# Side chains at the interface of a minibinder and a Cryobacterium cyclase

Target, a cyclase from Cryobacterium: MFTLHIEHTVTDYDAWKRMFDADPLDRKGSGVSGYRVMRPTGDTAAVMVELDFGSREAGERMSVALAELWKGPAAEMTINPRATLTETVESGTP

Starting design, a minibinder of 85 residues: MSKKKRKKVSKITMKAGFRRLGKLAKEIEKHSKDKEKVRENLENMEIAFSWVDYLKDIFPEFEKEYERAKRLIKKFRKLLKKLEN

Folding the sequences together gives this model.
């Protein structure tokens, strides 16, 4: 499983969340099998998003697409956005 | 990444944007008497449209889809106004 880990600061959480919920890139049709929206417990302006993919290629395409979104429609609502594509090497429950 | 590879990825991304717009339009038509669903789906359509609008000049082959999406958004704005009255 591949996961695109995304982090940035947002200038307006509600505006950012509305854009996220609008799903302008059609997450399901783009290969996202699951997602998480998270924030550090001590930092209310930071947002972390994880998007899960079954293939490296789908994750790479989404990373490029998000970089374009951050230059255009999302440019003013996100600060210092970055994305890291990861491969899950182990997961489990204690 | 080369310009050609980024253009190919952006074209796939543009297709995804129009796919999303189509899904939202279907939801509006399916629930066309439900004011809150029309409002929510139209807001999502306008947000998704801003993405394809941002890229429209790079991909002139999508002009038909782009113009159709514009017409649908205008139609649905009128629909919402009628529901709010």
């Amino acid at each position: 499983m591949f996961t695109l880990h995304i982090e940035h600061t947002v200038t307006d959480y509600d505006a950012w969340k509305r854009m996220f919920d609008a799903d302008p890139l059609d997450r399901k049709g783009s290969g996202v099998s699951g997602y998480r929206v998270m924030r550090p417990t001590g930092d209310t302006a930071a947002v972390m998003v994880e998007l899960d993919f079954g293939s490296r290629e789908a994750g790479e395409r989404m990373s490029v697409a998000l970089a374009e979104l951050w230059k255009g429609p999302a440019a003013e609502m996100t600060i210092n956005p970055r994305a890291t594509l990861t491969e899950t090497v182990e997961s489990g429950t204690p | 990444m080369s310009k050609k590879k980024r253009k190919k990825v952006s074209k796939i991304t543009m297709k995804a944007g129009f796919r999303r717009l189509g899904k939202l339009a279907k939801e509006i038509e399916k629930h066309s008497k439900d004011k809150e669903k029309v409002r929510e789906n139209l807001e999502n359509m306008e947000i998704a449209f801003s993405w394809v609008d941002y890229l429209k000049d790079i991909f002139p082959e999508f002009e038909k889809e782009y113009e159709r999406a514009k017409r649908l958004i205008k139609k649905f704005r009128k629909l919402l106004k009628k529901l709010e009255n």

The site spans two stretches of the target. One runs from Arg18 to Ser30 and includes an acidic loop, Asp23 to Asp26. The other follows a helix from Ala58 to Lys71 into a loop at Gly72 and Pro73. The binder meets them with its first and second helices.

The structures and all effects on binding come from computation, so they are presumably reasonable estimates, but none is a measurement. Each step makes one mutation in the best design so far and is compared with that design.

## The acidic loop and the binder's second helix

Q: In step 1, what happens on changing arginine 20 to asparagine in the binder's first helix?

A: The mutation is predicted to weaken binding greatly and is dropped. Asn20 keeps the hydrogen bonds to the backbone of target Ala22 and Asp23, but loses arginine's packing against Asp23 and Pro24. Binder Arg19 also stops resting against target Asp26. Those hydrogen bonds alone appear to be insufficient.

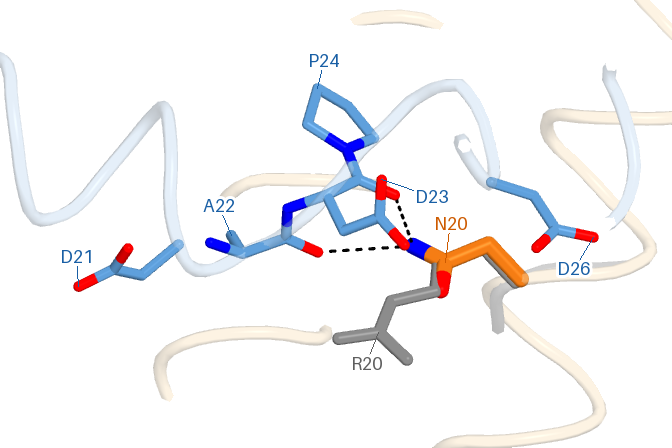
Arginine 20 to asparagine, with the old side chain in gray, the new one in orange, and target residues, including Ala22, Asp23 and Asp26, in blue. Only one of the repeated predictions is pictured each time, with dashes for its possible hydrogen bonds; the description keeps to bonds found in a majority of the models.

Q: Step 2 changes tyrosine 54 to serine in the second helix. How does it rank?

A: About the same, so Tyr54 stays. Tyrosine lies against target Gly72 and Pro73, while serine reaches only Pro73. The ring's extra reach seems to add little.

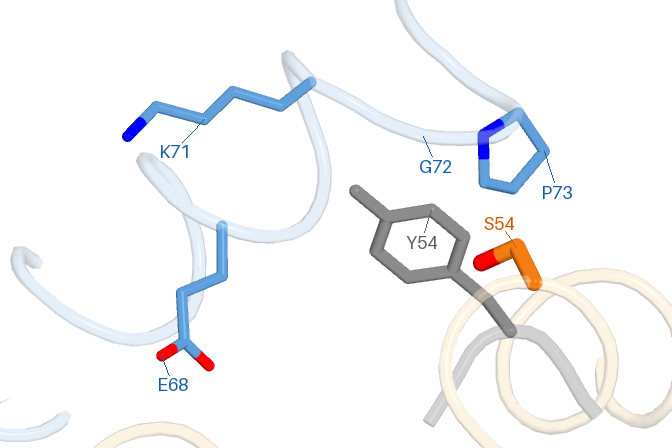
Tyrosine 54 to serine, beside target Gly72 and Pro73.

Q: What is the effect of step 3, asparagine 44 to lysine, in the same helix?

A: The predicted effect is positive, and Lys44 is carried forward. Both side chains touch target Ala22, so the contacts do not explain the gain. Lysine brings a longer hydrocarbon stem and a positive charge, and this step cannot separate their effects.

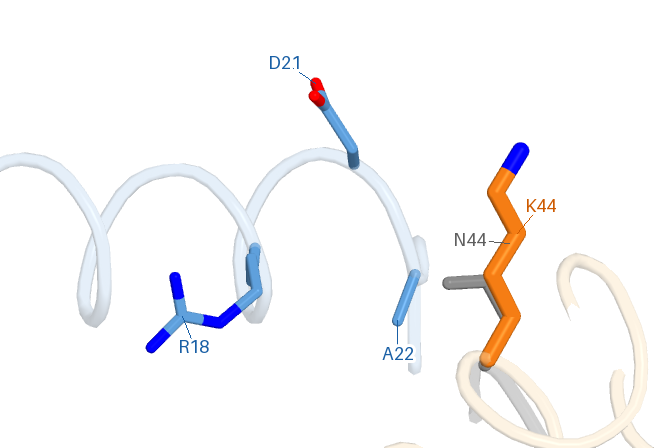
Asparagine 44 to lysine, with target Arg18, Asp21 and Ala22.

## Around target Pro73

Q: How does the design respond to step 4, serine 50 to alanine, in the second helix?

A: Its rank is essentially unchanged, and Ser50 is retained. Either residue only grazes target Pro73, suggesting that the serine hydroxyl does little at this interface.

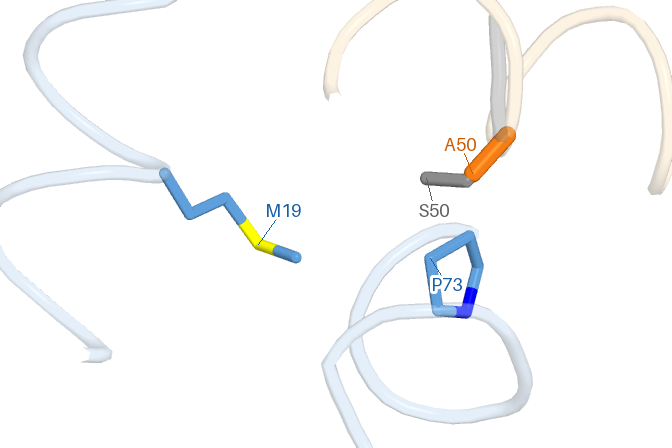
Serine 50 to alanine, with target Met19 and Pro73.

Q: Step 5 changes tyrosine 54 to methionine. What follows?

A: The variant ranks lower and is set aside. Met54 touches target Pro73 but loses Gly72. Elsewhere, binder Thr13 gains contact with target Leu25, and binder Ile12 loses target Arg61. Serine gave up Gly72 without penalty, so that loss alone cannot be the reason. The position may prefer a side chain with a polar group.

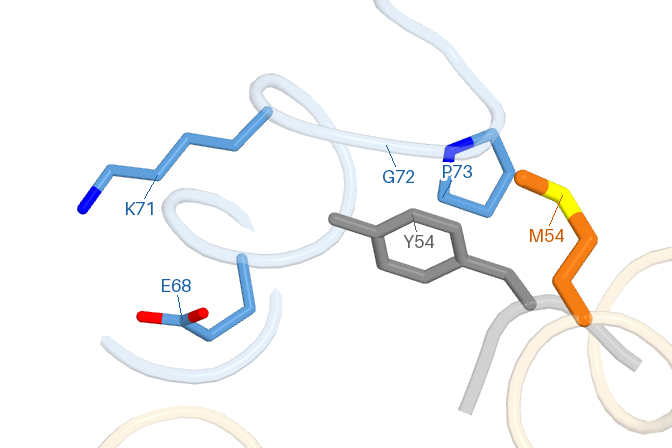
Tyrosine 54 to methionine, near target Gly72 and Pro73.

## Target Pro24, Leu25 and their surroundings

Q: What comes of step 6, threonine 13 to tyrosine, in the first helix?

A: It is predicted to strengthen binding, and Tyr13 joins Lys44 in the best design so far. Threonine touches only target Ala65, whereas tyrosine also reaches Leu25, Ser30, Arg61 and Met62. The large ring probably fills space between the two stretches of the site.

Other contacts shift too. Binder Ser50 settles against target Pro73, and binder Tyr54 forms a hydrogen bond with target Glu68. Binder Arg20 moves a hydrogen bond from the backbone of target Asp23 to that of Asp21.

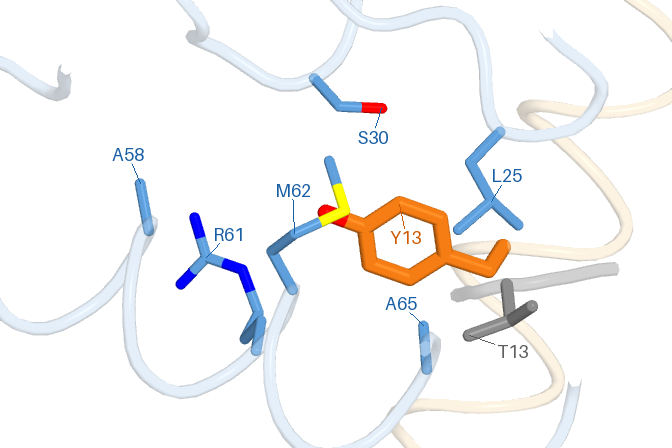
Threonine 13 to tyrosine, among target Leu25, Ser30, Arg61, Met62 and Ala65.

Q: Step 7 changes alanine 48 to glutamine in the second helix. How does it fare?

A: The predicted effect is strongly negative, so Ala48 remains. Glutamine keeps alanine's contact with target Pro24 and adds a hydrogen bond to its backbone. Although hydrogen bonds also appear elsewhere, binder Tyr13 loses target Met62, and binder Arg19 loses its salt bridge to target Asp26 and its hydrogen bond to Gly29. The larger side chain may push the binder out of position.

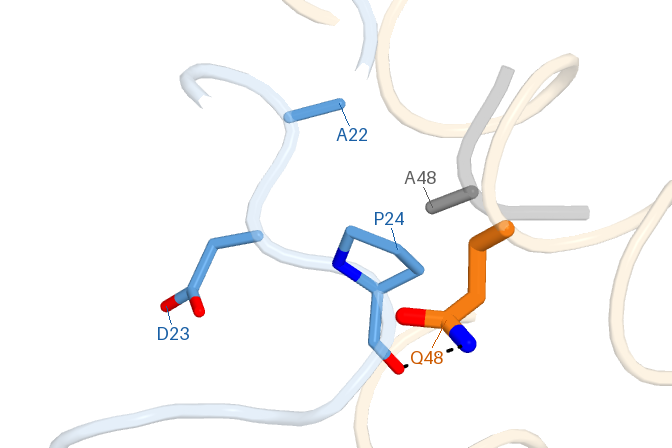
Alanine 48 to glutamine, beside target Ala22, Asp23 and Pro24.

Q: Where does step 8, arginine 20 to threonine, rank?

A: Roughly level with the best design so far, which keeps Arg20. Arginine hydrogen bonds to the backbone of target Asp21 and Ala22 and lies along Asp23 and Asp26. Threonine has just a hydrogen bond to the Asp23 backbone. Binder Ala16 gains contact with target Leu25, while binder Arg19 loses packing against target Gly29. The contacts do not clearly explain why threonine is tolerated when asparagine is not, and the two mutations are made in different designs.

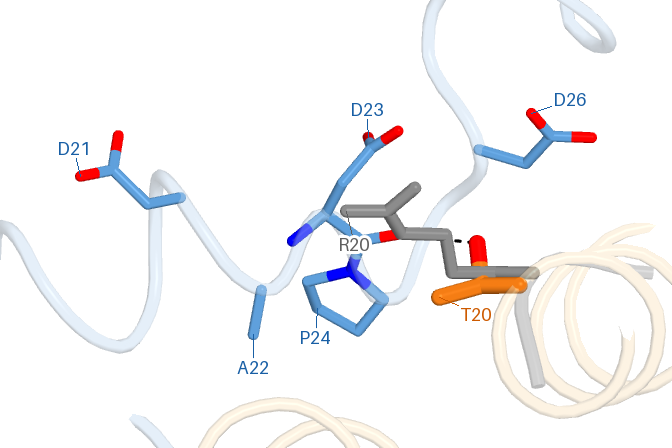
Arginine 20 to threonine, with target Asp21, Ala22, Asp23 and Asp26.

Q: What does step 9, leucine 24 to valine in the binder's first helix, do?

A: This variant ranks far lower and is discarded. Leucine only brushes target Ala22, and valine has no stable target contact. Nearby, binder Arg20 loses its hydrogen bond to target Asp21, and binder Lys44 loses contact with the same residue. Leu24 may support these neighbors or the binder's own fold, a role for which valine is shorter and less suited to a helix.

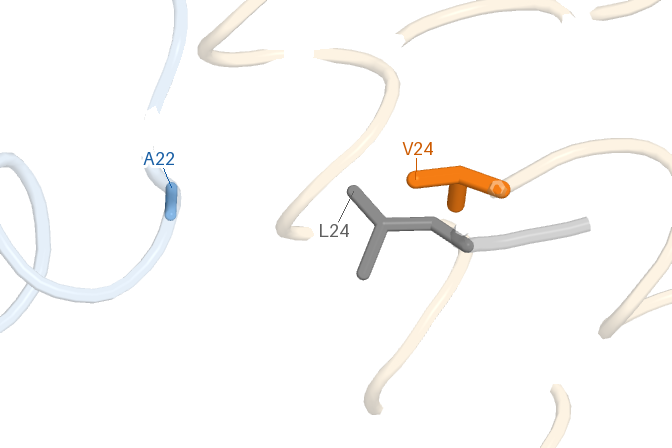
Leucine 24 to valine, near target Ala22.

## The target's two loops

Q: Step 10 changes tyrosine 54 to histidine. What is the result?

A: Predicted binding hardly moves, and Tyr54 is kept. Histidine preserves the hydrogen bond to target Glu68 and the contacts with Gly72 and Pro73, and it also leans against Glu68. One polar ring seems able to stand in for another.

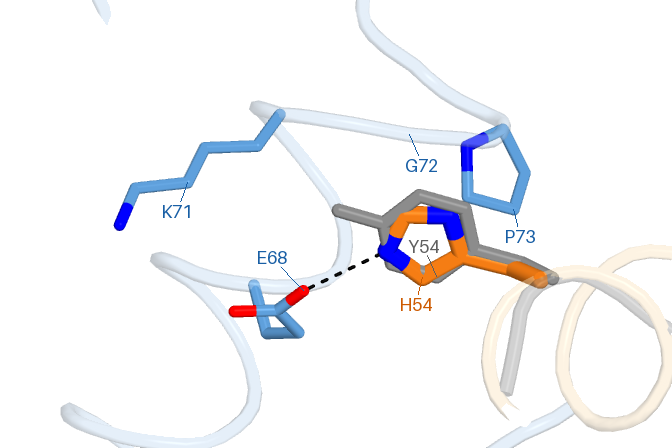
Tyrosine 54 to histidine, with target Glu68, Gly72 and Pro73.

Q: How does step 11, arginine 20 to glutamate, turn out?

A: It is predicted to weaken binding sharply and is not adopted. Glutamate still touches target Asp23, but loses the backbone hydrogen bonds and places a negative charge near Asp23 and Asp26. Repulsion from the acidic loop is a likely contributor.

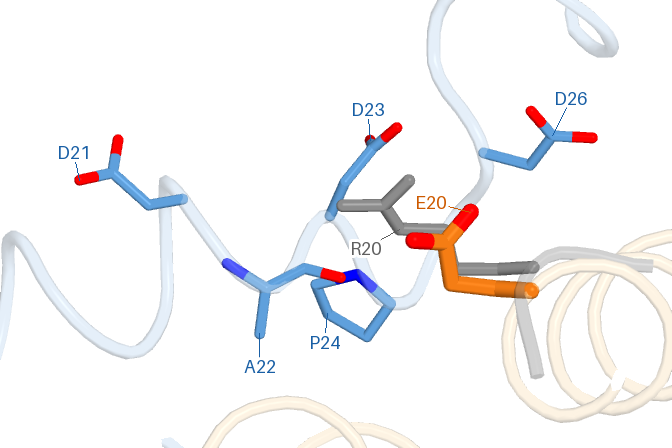
Arginine 20 to glutamate, beside target Asp23 and Asp26.

Q: And step 12, arginine 20 to alanine?

A: The predicted effect is large and negative, so Arg20 stays. Alanine touches only target Pro24, and its methyl group cannot form hydrogen bonds. Binder Ser50 also loses target Pro73, and binder Tyr54 loses its hydrogen bond to target Glu68. Removing arginine's interactions can apparently be costly even without adding a repelling charge.

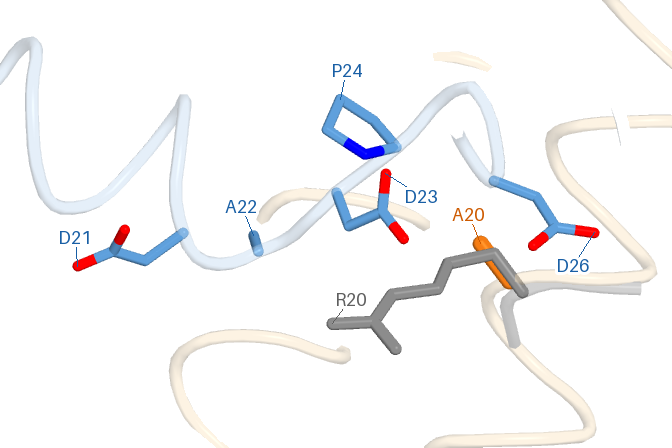
Arginine 20 to alanine, with target Asp23, Pro24 and Asp26.

## The target helices at Glu68 and Ala22

Q: Step 13 changes serine 10 to leucine in the first helix. What happens?

A: The design ranks higher, and Leu10 is carried forward with Tyr13 and Lys44. Serine scarcely reaches target Glu68, while leucine rests against it. Binder Arg6 also regains the salt bridge to Glu68 seen in the starting design, though it comes near the like charge of target Lys71. Leucine plausibly helps by covering the hydrocarbon part of the glutamate and by favoring a helix.

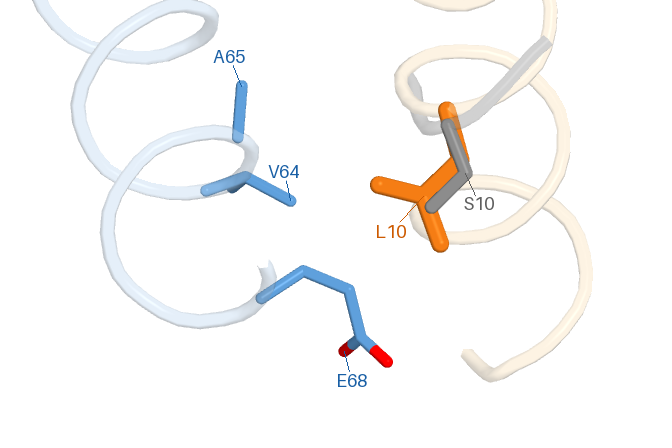
Serine 10 to leucine, with target Val64, Ala65 and Glu68.

Q: What is predicted for step 14, lysine 44 to leucine?

A: The predicted effect is neutral, and Lys44 remains. Both residues contact target Asp21 and Ala22. Since uncharged leucine does about as well, lysine's advantage over asparagine may owe more to hydrocarbon surface or helix preference than to charge.

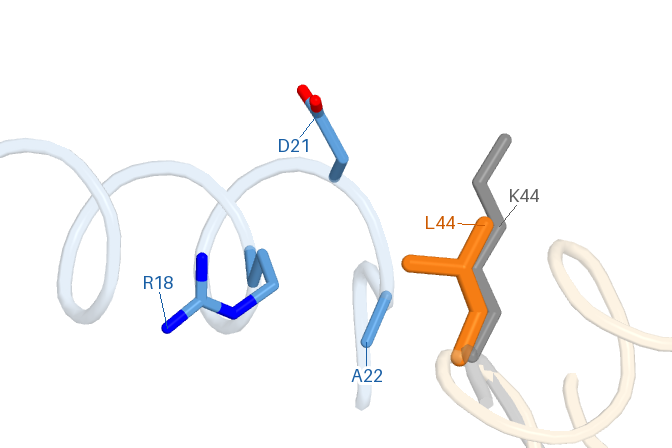
Lysine 44 to leucine, near target Arg18, Asp21 and Ala22.

Q: How does step 15, alanine 48 to tyrosine, compare?

A: It ranks much lower, leaving Ala48 in place. Tyrosine touches target Asp23 as well as Pro24 and hydrogen bonds to the backbone of Ala22 and Asp23. Binder Tyr13, however, loses its packing against target Ser30, Arg61 and Met62, despite gaining a hydrogen bond to Ser30. As with glutamine, bulk here seems to gain local contacts at the expense of the wider fit.

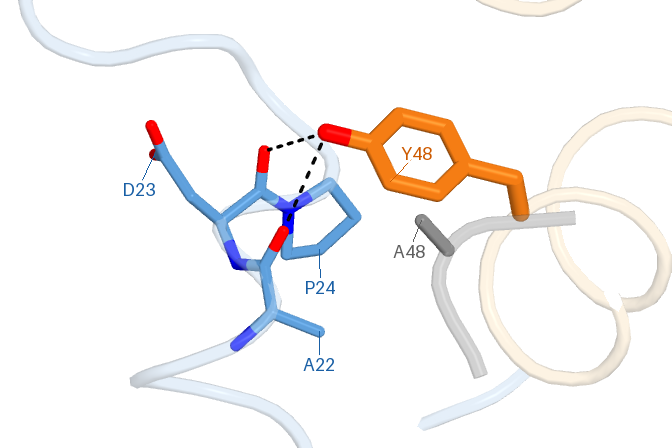
Alanine 48 to tyrosine, beside target Ala22, Asp23 and Pro24.

## From target Leu25 to Ser30

Q: Step 16 changes arginine 19 to asparagine in the binder's first helix. What is its effect?

A: The rank holds about steady, and Arg19 is kept. Arginine forms a salt bridge with target Asp26, touches Gly29 and hydrogen bonds to its backbone. Asparagine offers only a hydrogen bond to Asp26, which suggests that this salt bridge is dispensable.

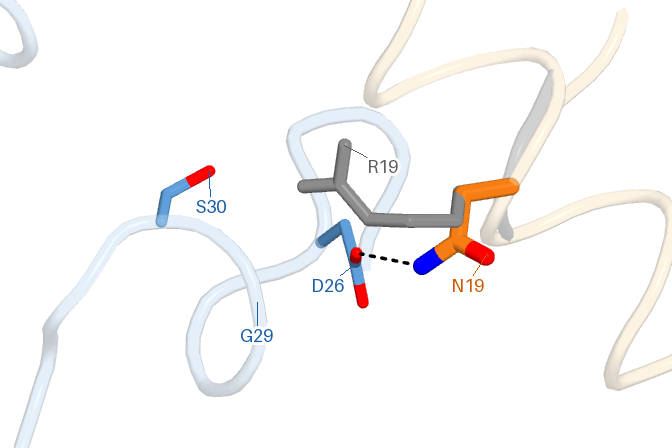
Arginine 19 to asparagine, with target Asp26, Gly29 and Ser30.

Q: What about step 17, lysine 23 to histidine, one turn along that helix?

A: Little changes in predicted binding, so Lys23 stays. Its salt bridge to target Asp26 disappears, and histidine makes no lasting target contact. Binder Arg19 and Arg20 may already give Asp26 enough positive partners.

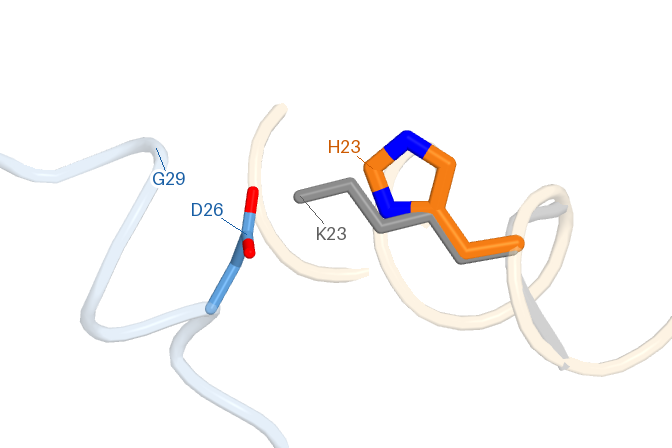
Lysine 23 to histidine, near target Asp26 and Gly29.

Q: Step 18 changes tyrosine 13 to valine. How does it rank?

A: It ranks lower, and Tyr13 is retained. Valine touches only target Ala65, as threonine does, giving up Leu25, Ser30, Arg61 and Met62. Binder Ile12 picks up target Arg61, apparently without making up the loss. Both short side chains trail tyrosine, so reach seems to matter more than simply being nonpolar.

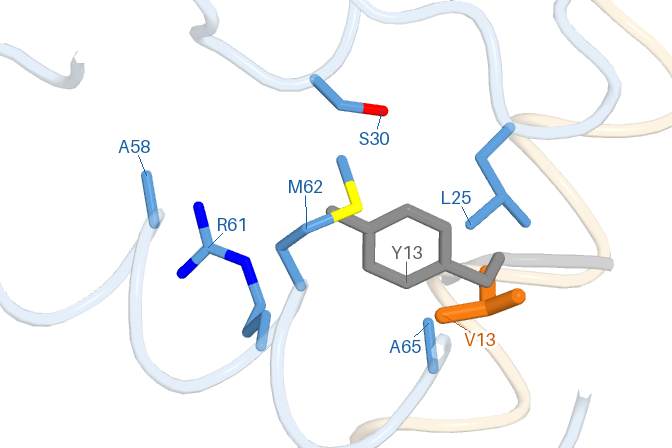
Tyrosine 13 to valine, among target Leu25, Ser30, Arg61, Met62 and Ala65.

## The whole interface

The best design overall combines serine 10 to leucine, threonine 13 to tyrosine and asparagine 44 to lysine. It ranks far higher than the start, and its interface is predicted with confidence.

Final design: MSKKKRKKVLKIYMKAGFRRLGKLAKEIEKHSKDKEKVRENLEKMEIAFSWVDYLKDIFPEFEKEYERAKRLIKKFRKLLKKLEN

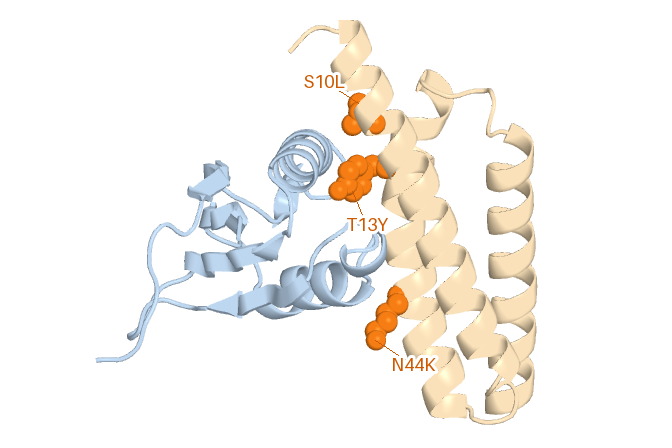
The final complex, with the target in pale blue, the binder in pale orange, and binder Leu10, Tyr13 and Lys44 side chains as orange spheres.

On the binder's first helix, the predictions favor a large aromatic residue at position 13, where tyrosine spans target Leu25 and the helix bearing Met62 and Ala65. They also favor leucine at 10, against target Glu68, and arginine at 20, along the acidic loop, with threonine the only tolerated substitute among those tried. The salt bridges from binder positions 19 and 23 can each be given up singly.

On the second helix, they favor lysine or leucine at 44, over target Ala22, and a small alanine at 48, against target Pro24. Position 50 accepts serine or alanine, and position 54 accepts tyrosine, histidine or serine. Binder Ile47 and Trp51 make broad contact with the target, but no step tests them.

The choices the predictions disfavor are bulk at binder position 48, short side chains at 13, valine at 24, methionine at 54, and glutamate, alanine or asparagine at 20.